The site on this MarR family transcriptional regulator poses a mixed chemical problem: nonpolar side chains lie beside a charged stretch of helix and loops with accessible backbone. A binder must cover the nonpolar surface without depriving nearby polar groups of partners. All structures and binding effects here are predictions from modelled interfaces, not measurements.

Target sequence: MIADQHKIMARLVELSHWEWANLPLLKTVVGRHVYFSIVHDAIFHASGPTDRSLKQVLNHPEYTDRAVRMKLREMEDEGLITRVYNEKDKRARQIVPTAKLLDLMAKHAENTQKMLEKDFIILERQS

Starting design, a 64-residue helical minibinder: PLEFFYNAGRQAARMEDDEQAERVKNFLISIIEFLIEKTKGSDPERRRALKEALEFVEEIFARR

Modelled complex:
């Protein structure tokens, strides 16, 4: 079943309101950028030999390095990420999401699914 | 290269909150299954490693 486009847009608005109410990281533009960059990295981690590094994903002309680093520090202080030594580049630390952040990502996905399911079947496998 | 999934799975399996642990488990499984499908027909070694990681996550949670 394919949902009407106006229903899709209405659910995106509702999701945005839920995000504002439940995910403080998503209340700022920098926070959204950092969060979704980490989500992207987690999903595509080890997805192929030419994967972009998290540093490359976080490097965006709309945000200063300082603003991104401040947000990362906030997340580390809240127990949402850790930094681990990069074996291939001793100068760089890798950013690794904790189970606490993974739980937030899972809740985010669950609520998105619930909102979209109001109007249509999200996933249906037909070979 | 798949150490992330093994470490995340161990972390989640040790969570005291069963609902939280189940939520993280299902999310990890979803990601691994997505990557298995994404590598369909292109990278058999990585695809096998992903299937092994999937088995690990399922097994460690079955033993909680």
């Amino acid at each position: 079943m394919i949902a009407d486009q106006h229903k899709i847009m209405a659910r995106l608005v509702e999701l945005s309101h839920w995000e504002w109410a439940n995910l403080p990281l998503l209340k700022t533009v920098v926070g959204r950028h950092v969060y979704f960059s980490i989500v992207h990295d987690a999903i595509f981690h080890a997805s192929g030999p030419t994967d972009r590094s998290l540093k490359q994903v976080l490097n965006h002309p709309e945000y200063t390095d300082r603003a991104v680093r401040m947000k990362l520090r906030e997340m580390e202080d809240e127990g949402l990420i850790t930094r681990v030594y990069n074996e291939k580049d001793k100068r760089a630390r890798q950013i690794v999401p904790t189970a606490k952040l993974l739980d937030l990502m899972a809740k985010h996905a669950e609520n998105t699914q619930k909102m979209l399911e109001k109007d249509f079947i999200i996933l249906e496998r037909q070979s | 290269p798949l150490e992330f999934f093994y470490n995340a799975g161990r972390q989640a399996a040790r969570m005291e909150d069963d609902e939280q642990a189940e939520r993280v488990k299902n999310f990890l499984i979803s990601i691994i299954e997505f990557l298995i499908e994404k590598t369909k027909g292109s990278d058999p070694e990585r695809r096998r490693a992903l299937k092994e990681a999937l088995e690990f996550v399922e097994e460690i949670f079955a033993r909680r």

Initially, the binder's first helix lies against target Ala42, Pro97, Ala99 and Leu102. Its second helix spans target Ile43, Phe44 and the face from Leu102 to Glu110, and its third meets the target's Ala46 loop. All substitutions are in the binder, and each variant is made from and compared with the running best.

## Variant 1

Arg23Glu + Arg46Tyr ranks lower than the starting design. Binder Arg23, in helix 2, originally forms a salt bridge with target Asp103, while binder Arg46, in helix 3, hydrogen-bonds to the backbone of target Ala46. Glutamate may be repelled by Asp103, but the variant cannot be placed reliably and neither substitution is isolated.

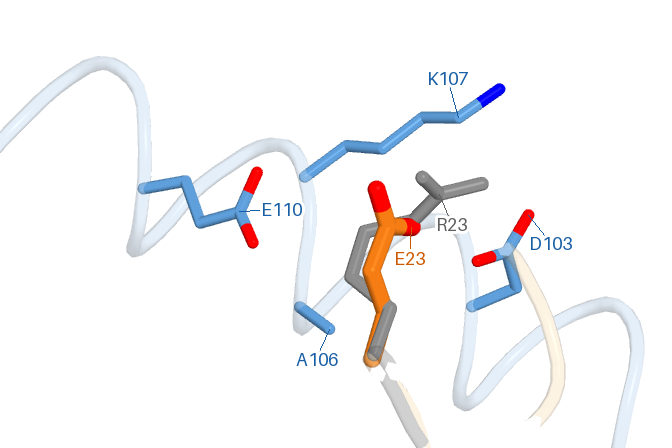
Arg23Glu overlaid on the earlier pose, with the old side chain gray, the new one orange, and target Asp103, Ala106, Lys107 and Glu110 blue. Only one of the repeated predictions is pictured each time, with dashes for its possible hydrogen bonds; the text follows the consensus of the predictions, so the two can differ.

## Variant 2

Predicted binding is weaker with Arg23Gln + Lys38Ala. Glutamine lacks the charge for a salt bridge with target Asp103, whereas binder Lys38, also in helix 2, only grazes target Ser47. The missing bridge is a plausible cause, though the new pose is uncertain.

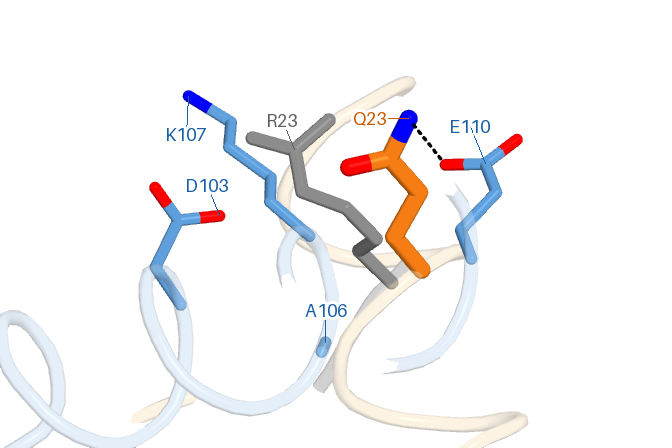
Arg23Gln with target Asp103, Ala106, Lys107 and Glu110.

## Variant 3

Phe34Met leaves the ranking essentially unchanged and is not kept. The original helix 2 ring rests against target Ile43 and Phe44. Methionine could offer similar nonpolar cover, but no dependable pose confirms this.

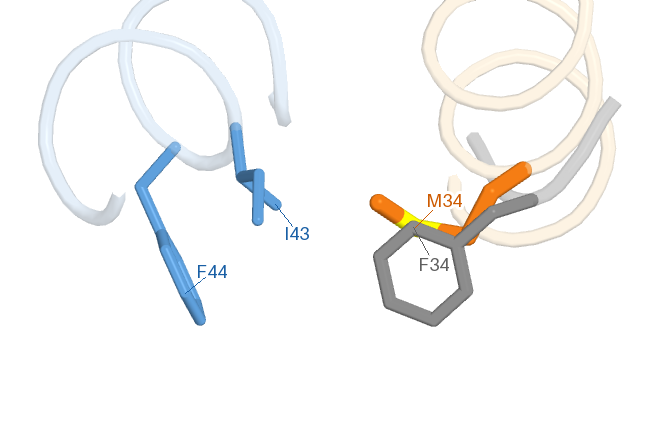
Phe34Met with target Ile43 and Phe44.

## Variant 4

The calculation disfavors Phe5Lys + Gln20Asn. Binder Phe5, in helix 1, brushes target Ala42, and binder Gln20, in helix 2, hydrogen-bonds to target Asp103. A charge near nonpolar surface or a repositioned amide could be responsible; the variant's geometry is unresolved.

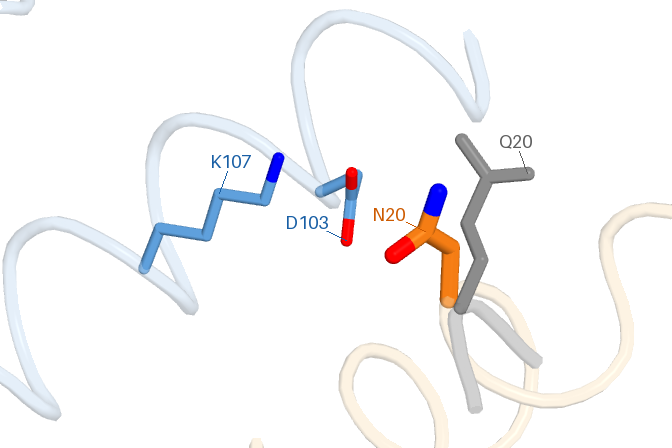
Gln20Asn overlaid on the earlier pose, with target Asp103 and Lys107.

## Variant 5

With Phe4Arg + Val24Arg, the modelled interface deteriorates. Binder Phe4, in helix 1, lies against target Ala42, Pro97 and Leu102, and binder Val24, in helix 2, against target Leu102 and Asp103. No reliable pose emerges, perhaps because long, charged side chains are costly to bury on this largely nonpolar surface.

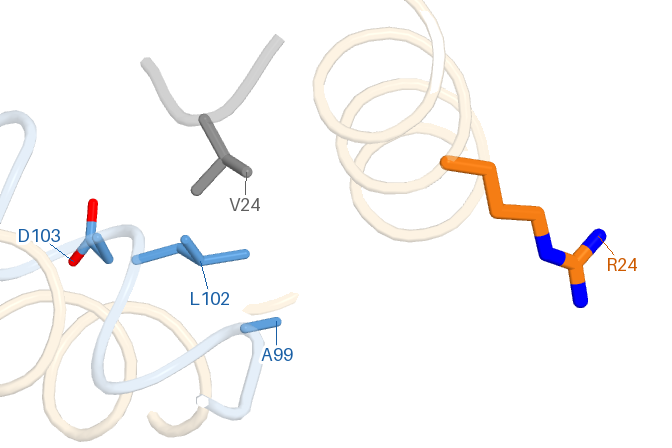
Val24Arg overlaid on the earlier pose, with target Ala99, Leu102 and Asp103.

## Variant 6

Arg46Asn ranks about level with the starting design, which is retained. Asparagine keeps the hydrogen bond to the backbone of target Ala46 but gives up arginine's packing along target Ala46, Ser47 and Gly48. That packing therefore seems to contribute little.

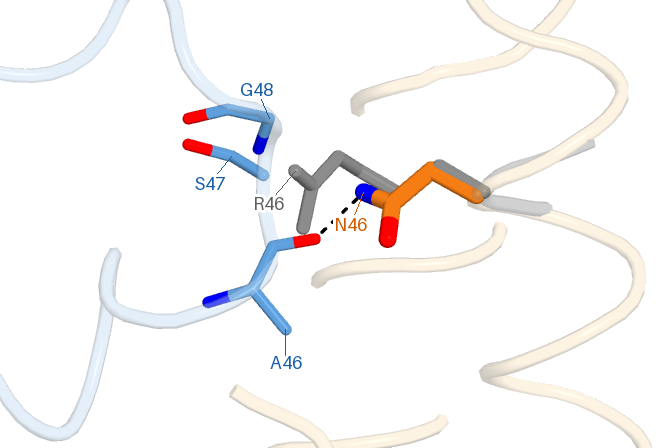
Arg46Asn with target Ala46, Ser47 and Gly48, the old binder overlaid on the new pose.

## Variant 7

Arg23Leu + Phe27Tyr + Arg46Val is disfavored by the calculation. Leucine cannot form the salt bridge to target Asp103, and the valine side chain cannot hydrogen-bond to target Ala46. Tyrosine adds a hydroxyl to a helix 2 ring that sits against nonpolar target Met105 and Ala106. Any of these could matter, and the pose is uncertain.

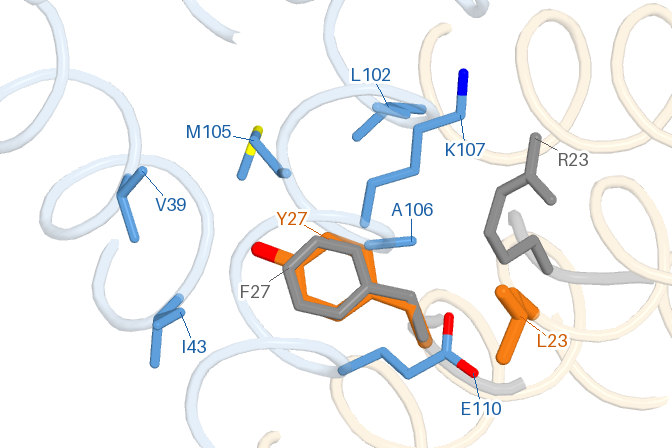
Phe27Tyr and Arg23Leu with target residues including Leu102, Met105, Ala106 and Lys107.

## Variant 8

Ala8Leu improves the modelled interface and becomes the running best. Alanine at this helix 1 position scarcely reaches target Leu102, whereas leucine packs against both Leu102 and target Thr98. The larger side chain probably fills spare space and buries more nonpolar surface, outweighing the loss of packing between binder Arg46 and target Ala46.

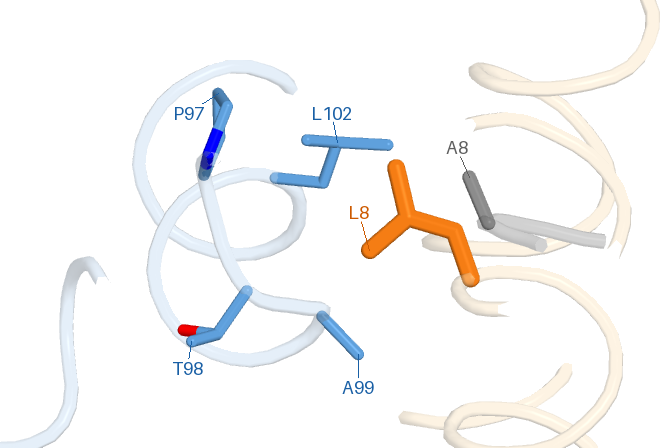
Ala8Leu with target Pro97, Thr98, Ala99 and Leu102.

## Variant 9

Predicted binding is far weaker with Arg23His. In the running best, the arginine pairs with target Asp103 and lies along target Ala106 and Lys107, despite the lysine's like charge. Histidine is shorter and mostly neutral, so it probably replaces neither the reach nor the charge. Although the variant has no trustworthy pose, this single substitution isolates the importance of binder Arg23.

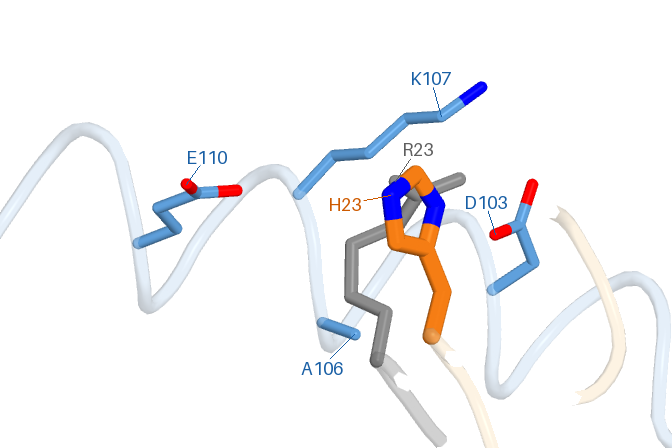
Arg23His with target Asp103, Ala106, Lys107 and Glu110.

## Variant 10

Arg23Ile + Leu28Ile ranks far lower. The charge that pairs with target Asp103 is again removed, and a β-branched residue replaces binder Leu28, which contacts target Leu102 from helix 2. Losing arginine may be explanation enough, but with the placement uncertain, a cost from Leu28Ile remains possible.

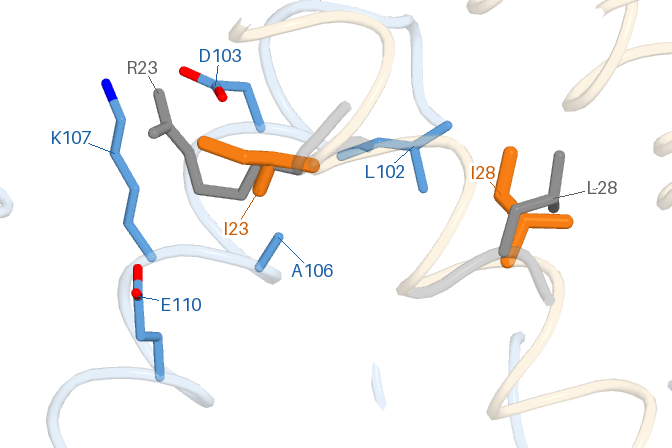
Arg23Ile and Leu28Ile with target Leu102, Asp103, Ala106, Lys107 and Glu110.

## Variant 11

The calculation favors Gln20Ser + Leu35Gln, and both are carried forward. Serine preserves the hydrogen bond to target Asp103 without glutamine's packing. Further along helix 2, binder Leu35 only skims target Ile43 and Ala46, while its replacement hydrogen-bonds to the Ile43 backbone. This new bond may explain the gain, although the substitutions are not tested separately. Binder Met15 meanwhile loses its packing against target Ala99.

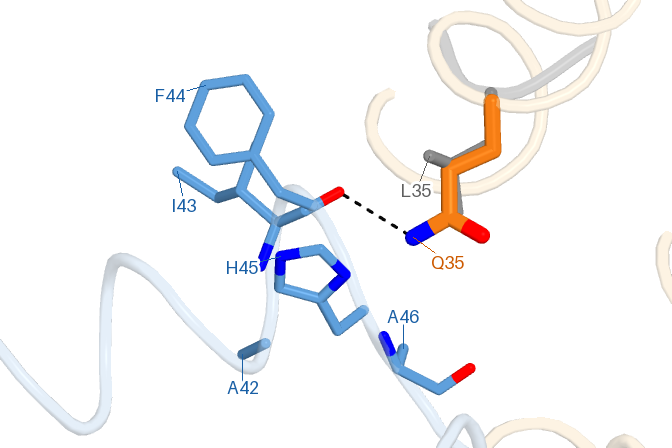
Leu35Gln with target Ala42, Ile43, Phe44, His45 and Ala46.

## Variant 12

Phe27Leu makes little difference to predicted binding and is not adopted. Both side chains contact target Leu102, Met105 and Ala106, suggesting that nonpolar bulk suffices here without an aromatic ring.

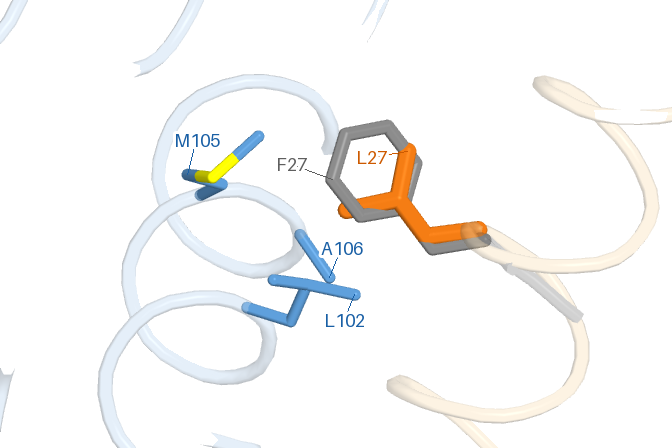
Phe27Leu with target Leu102, Met105 and Ala106.

## Variant 13

With Glu3Ala the ranking holds about steady, so the running best stands. Binder Glu3, in helix 1, has no persistent target contact, and alanine only grazes target Pro49, as might be expected at the rim of an interface.

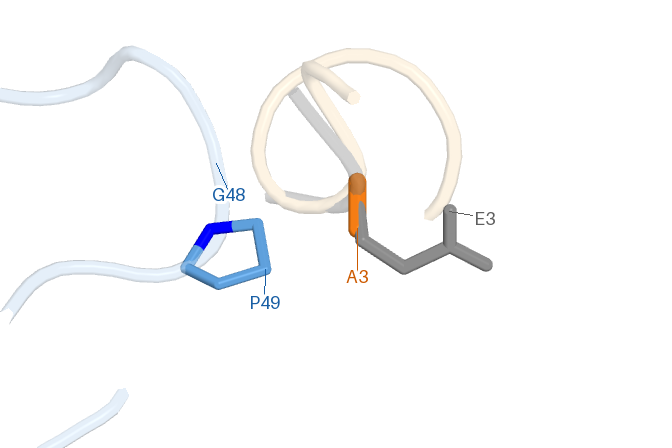
Glu3Ala with target Gly48 and Pro49.

## Variant 14

Leu2Lys + Gly9Ala + Gln11Glu gives stronger predicted binding and becomes the running best. Lysine, in the binder's N-terminal loop, drops leucine's contact with target Ser47. In helix 1, position 9 remains without steady target contact, and position 11 keeps its hydrogen bond to the backbone of target Ala99 while losing its packing there. These contacts do not explain the gain. Alanine may stabilize the helix relative to glycine, but its effect is not isolated.

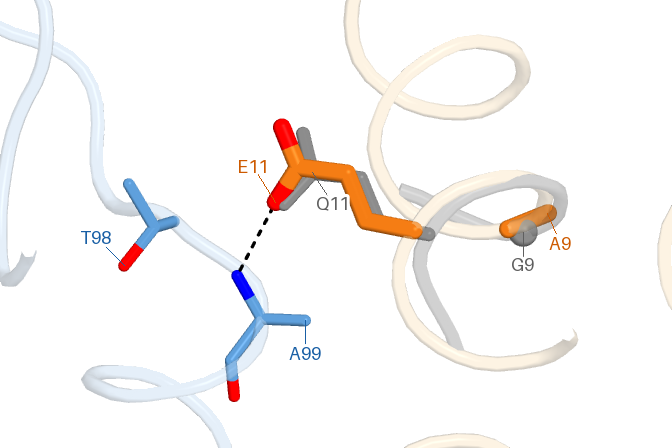
Gln11Glu and Gly9Ala with target Thr98 and Ala99.

## Variant 15

Asp18Pro + Ile32Leu ranks lower. Neither helix 2 position steadily engages the target before or after substitution, so the cause may lie in the binder's own backbone geometry or internal packing.

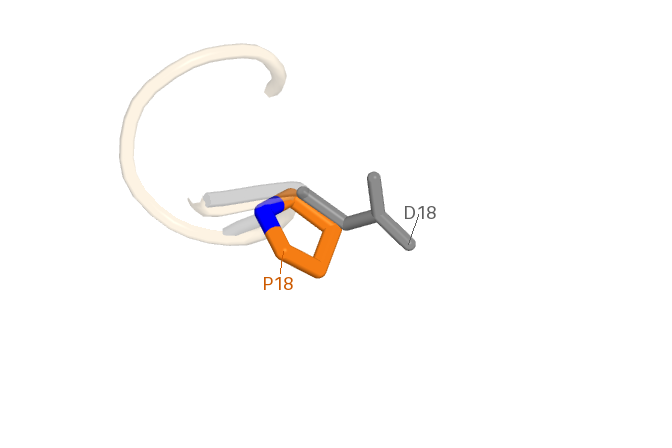
Asp18Pro, with no target residue close enough to draw.

## Variant 16

The modelled interface deteriorates with Ala49Gly. Neither residue makes a lasting target contact from helix 3, yet binder Phe4 loses its packing against target Ser47. Glycine's flexibility may loosen the helix and affect the interface indirectly.

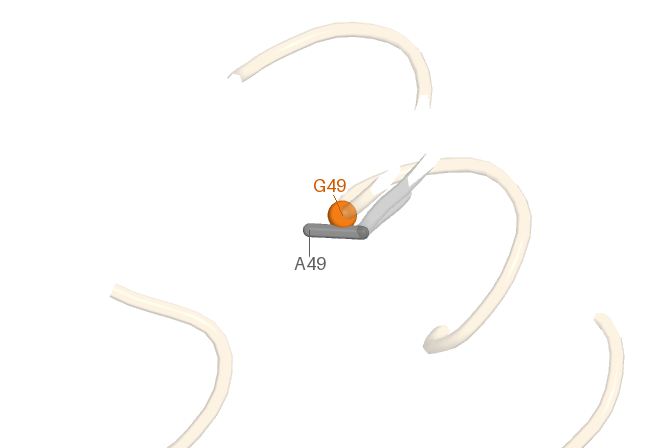
Ala49Gly, with no target residue near enough to show.

## Variant 17

Phe4Arg is strongly disfavored by the calculation. In the running best, the ring packs against target Ala42, Ala46, Ser47 and Pro97; arginine makes only glancing contact with target Pro49, Val84, Gln94 and Val96. Vacating the ring's largely nonpolar seat is the likely cost. New packing of binder Glu11 against target Ala99, and of binder Met15 against target Asp103, does not compensate.

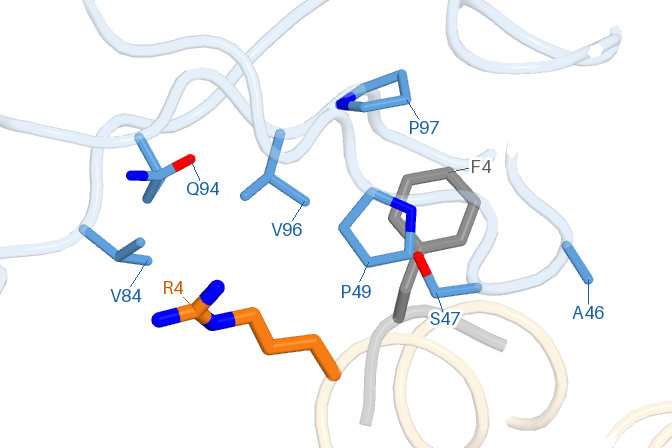
Phe4Arg with target Ala46, Ser47, Pro49, Val84, Gln94, Val96 and Pro97.

## Variant 18

Ile32Leu + Glu33Asn + Ser42Val weakens predicted binding. These positions, in helix 2 and the following loop, have no persistent target contacts in either design, although binder Phe4 again loses its packing against target Ser47. The effect is presumably indirect. Ile32Leu is shared with variant 15 but is never tested alone.

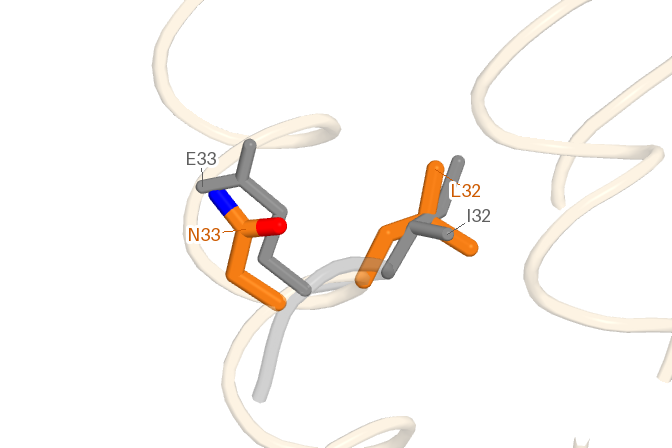
Ile32Leu and Glu33Asn, with no target residue close enough to draw.

## The final design and what the target asks of it

The overall best is variant 14, which ranks far higher than the start and has a confidently predicted interface. It carries Leu2Lys + Ala8Leu + Gly9Ala + Gln11Glu + Gln20Ser + Leu35Gln.

Final sequence: PKEFFYNLAREAARMEDDESAERVKNFLISIIEFQIEKTKGSDPERRRALKEALEFVEEIFARR

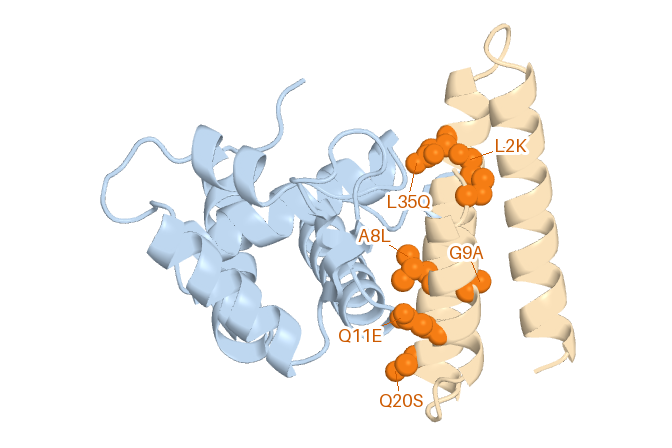
The final complex, with the target pale blue, the binder pale orange, and side chains that differ from the start as orange spheres.

The predictions favor a nonpolar core bordered by specific polar contacts. Binder Phe4 covers target Ala42 and Pro97, and binder Leu8 reaches target Thr98 and Leu102 better than alanine does. Binder Val24, Phe27 and Leu28 also surround Leu102, while binder Ile31 and Phe34 cover the target's Ile43 and Phe44 patch. Leucine at position 27 and, less certainly, methionine at 34 are tolerated.

Among polar binder positions, the calculation prefers arginine at 23, paired with target Asp103; every variant replacing it ranks lower. The favored design also has hydrogen-bonding side chains at 20 for target Asp103, at 11 for the target's Ala99 backbone, and at 35 for its Ala42 and Ile43 backbone. The predictions argue against removing binder Arg23, placing arginine at position 4, or introducing glycine at 49 in helix 3, and they caution that substitutions away from the interface can still carry a cost.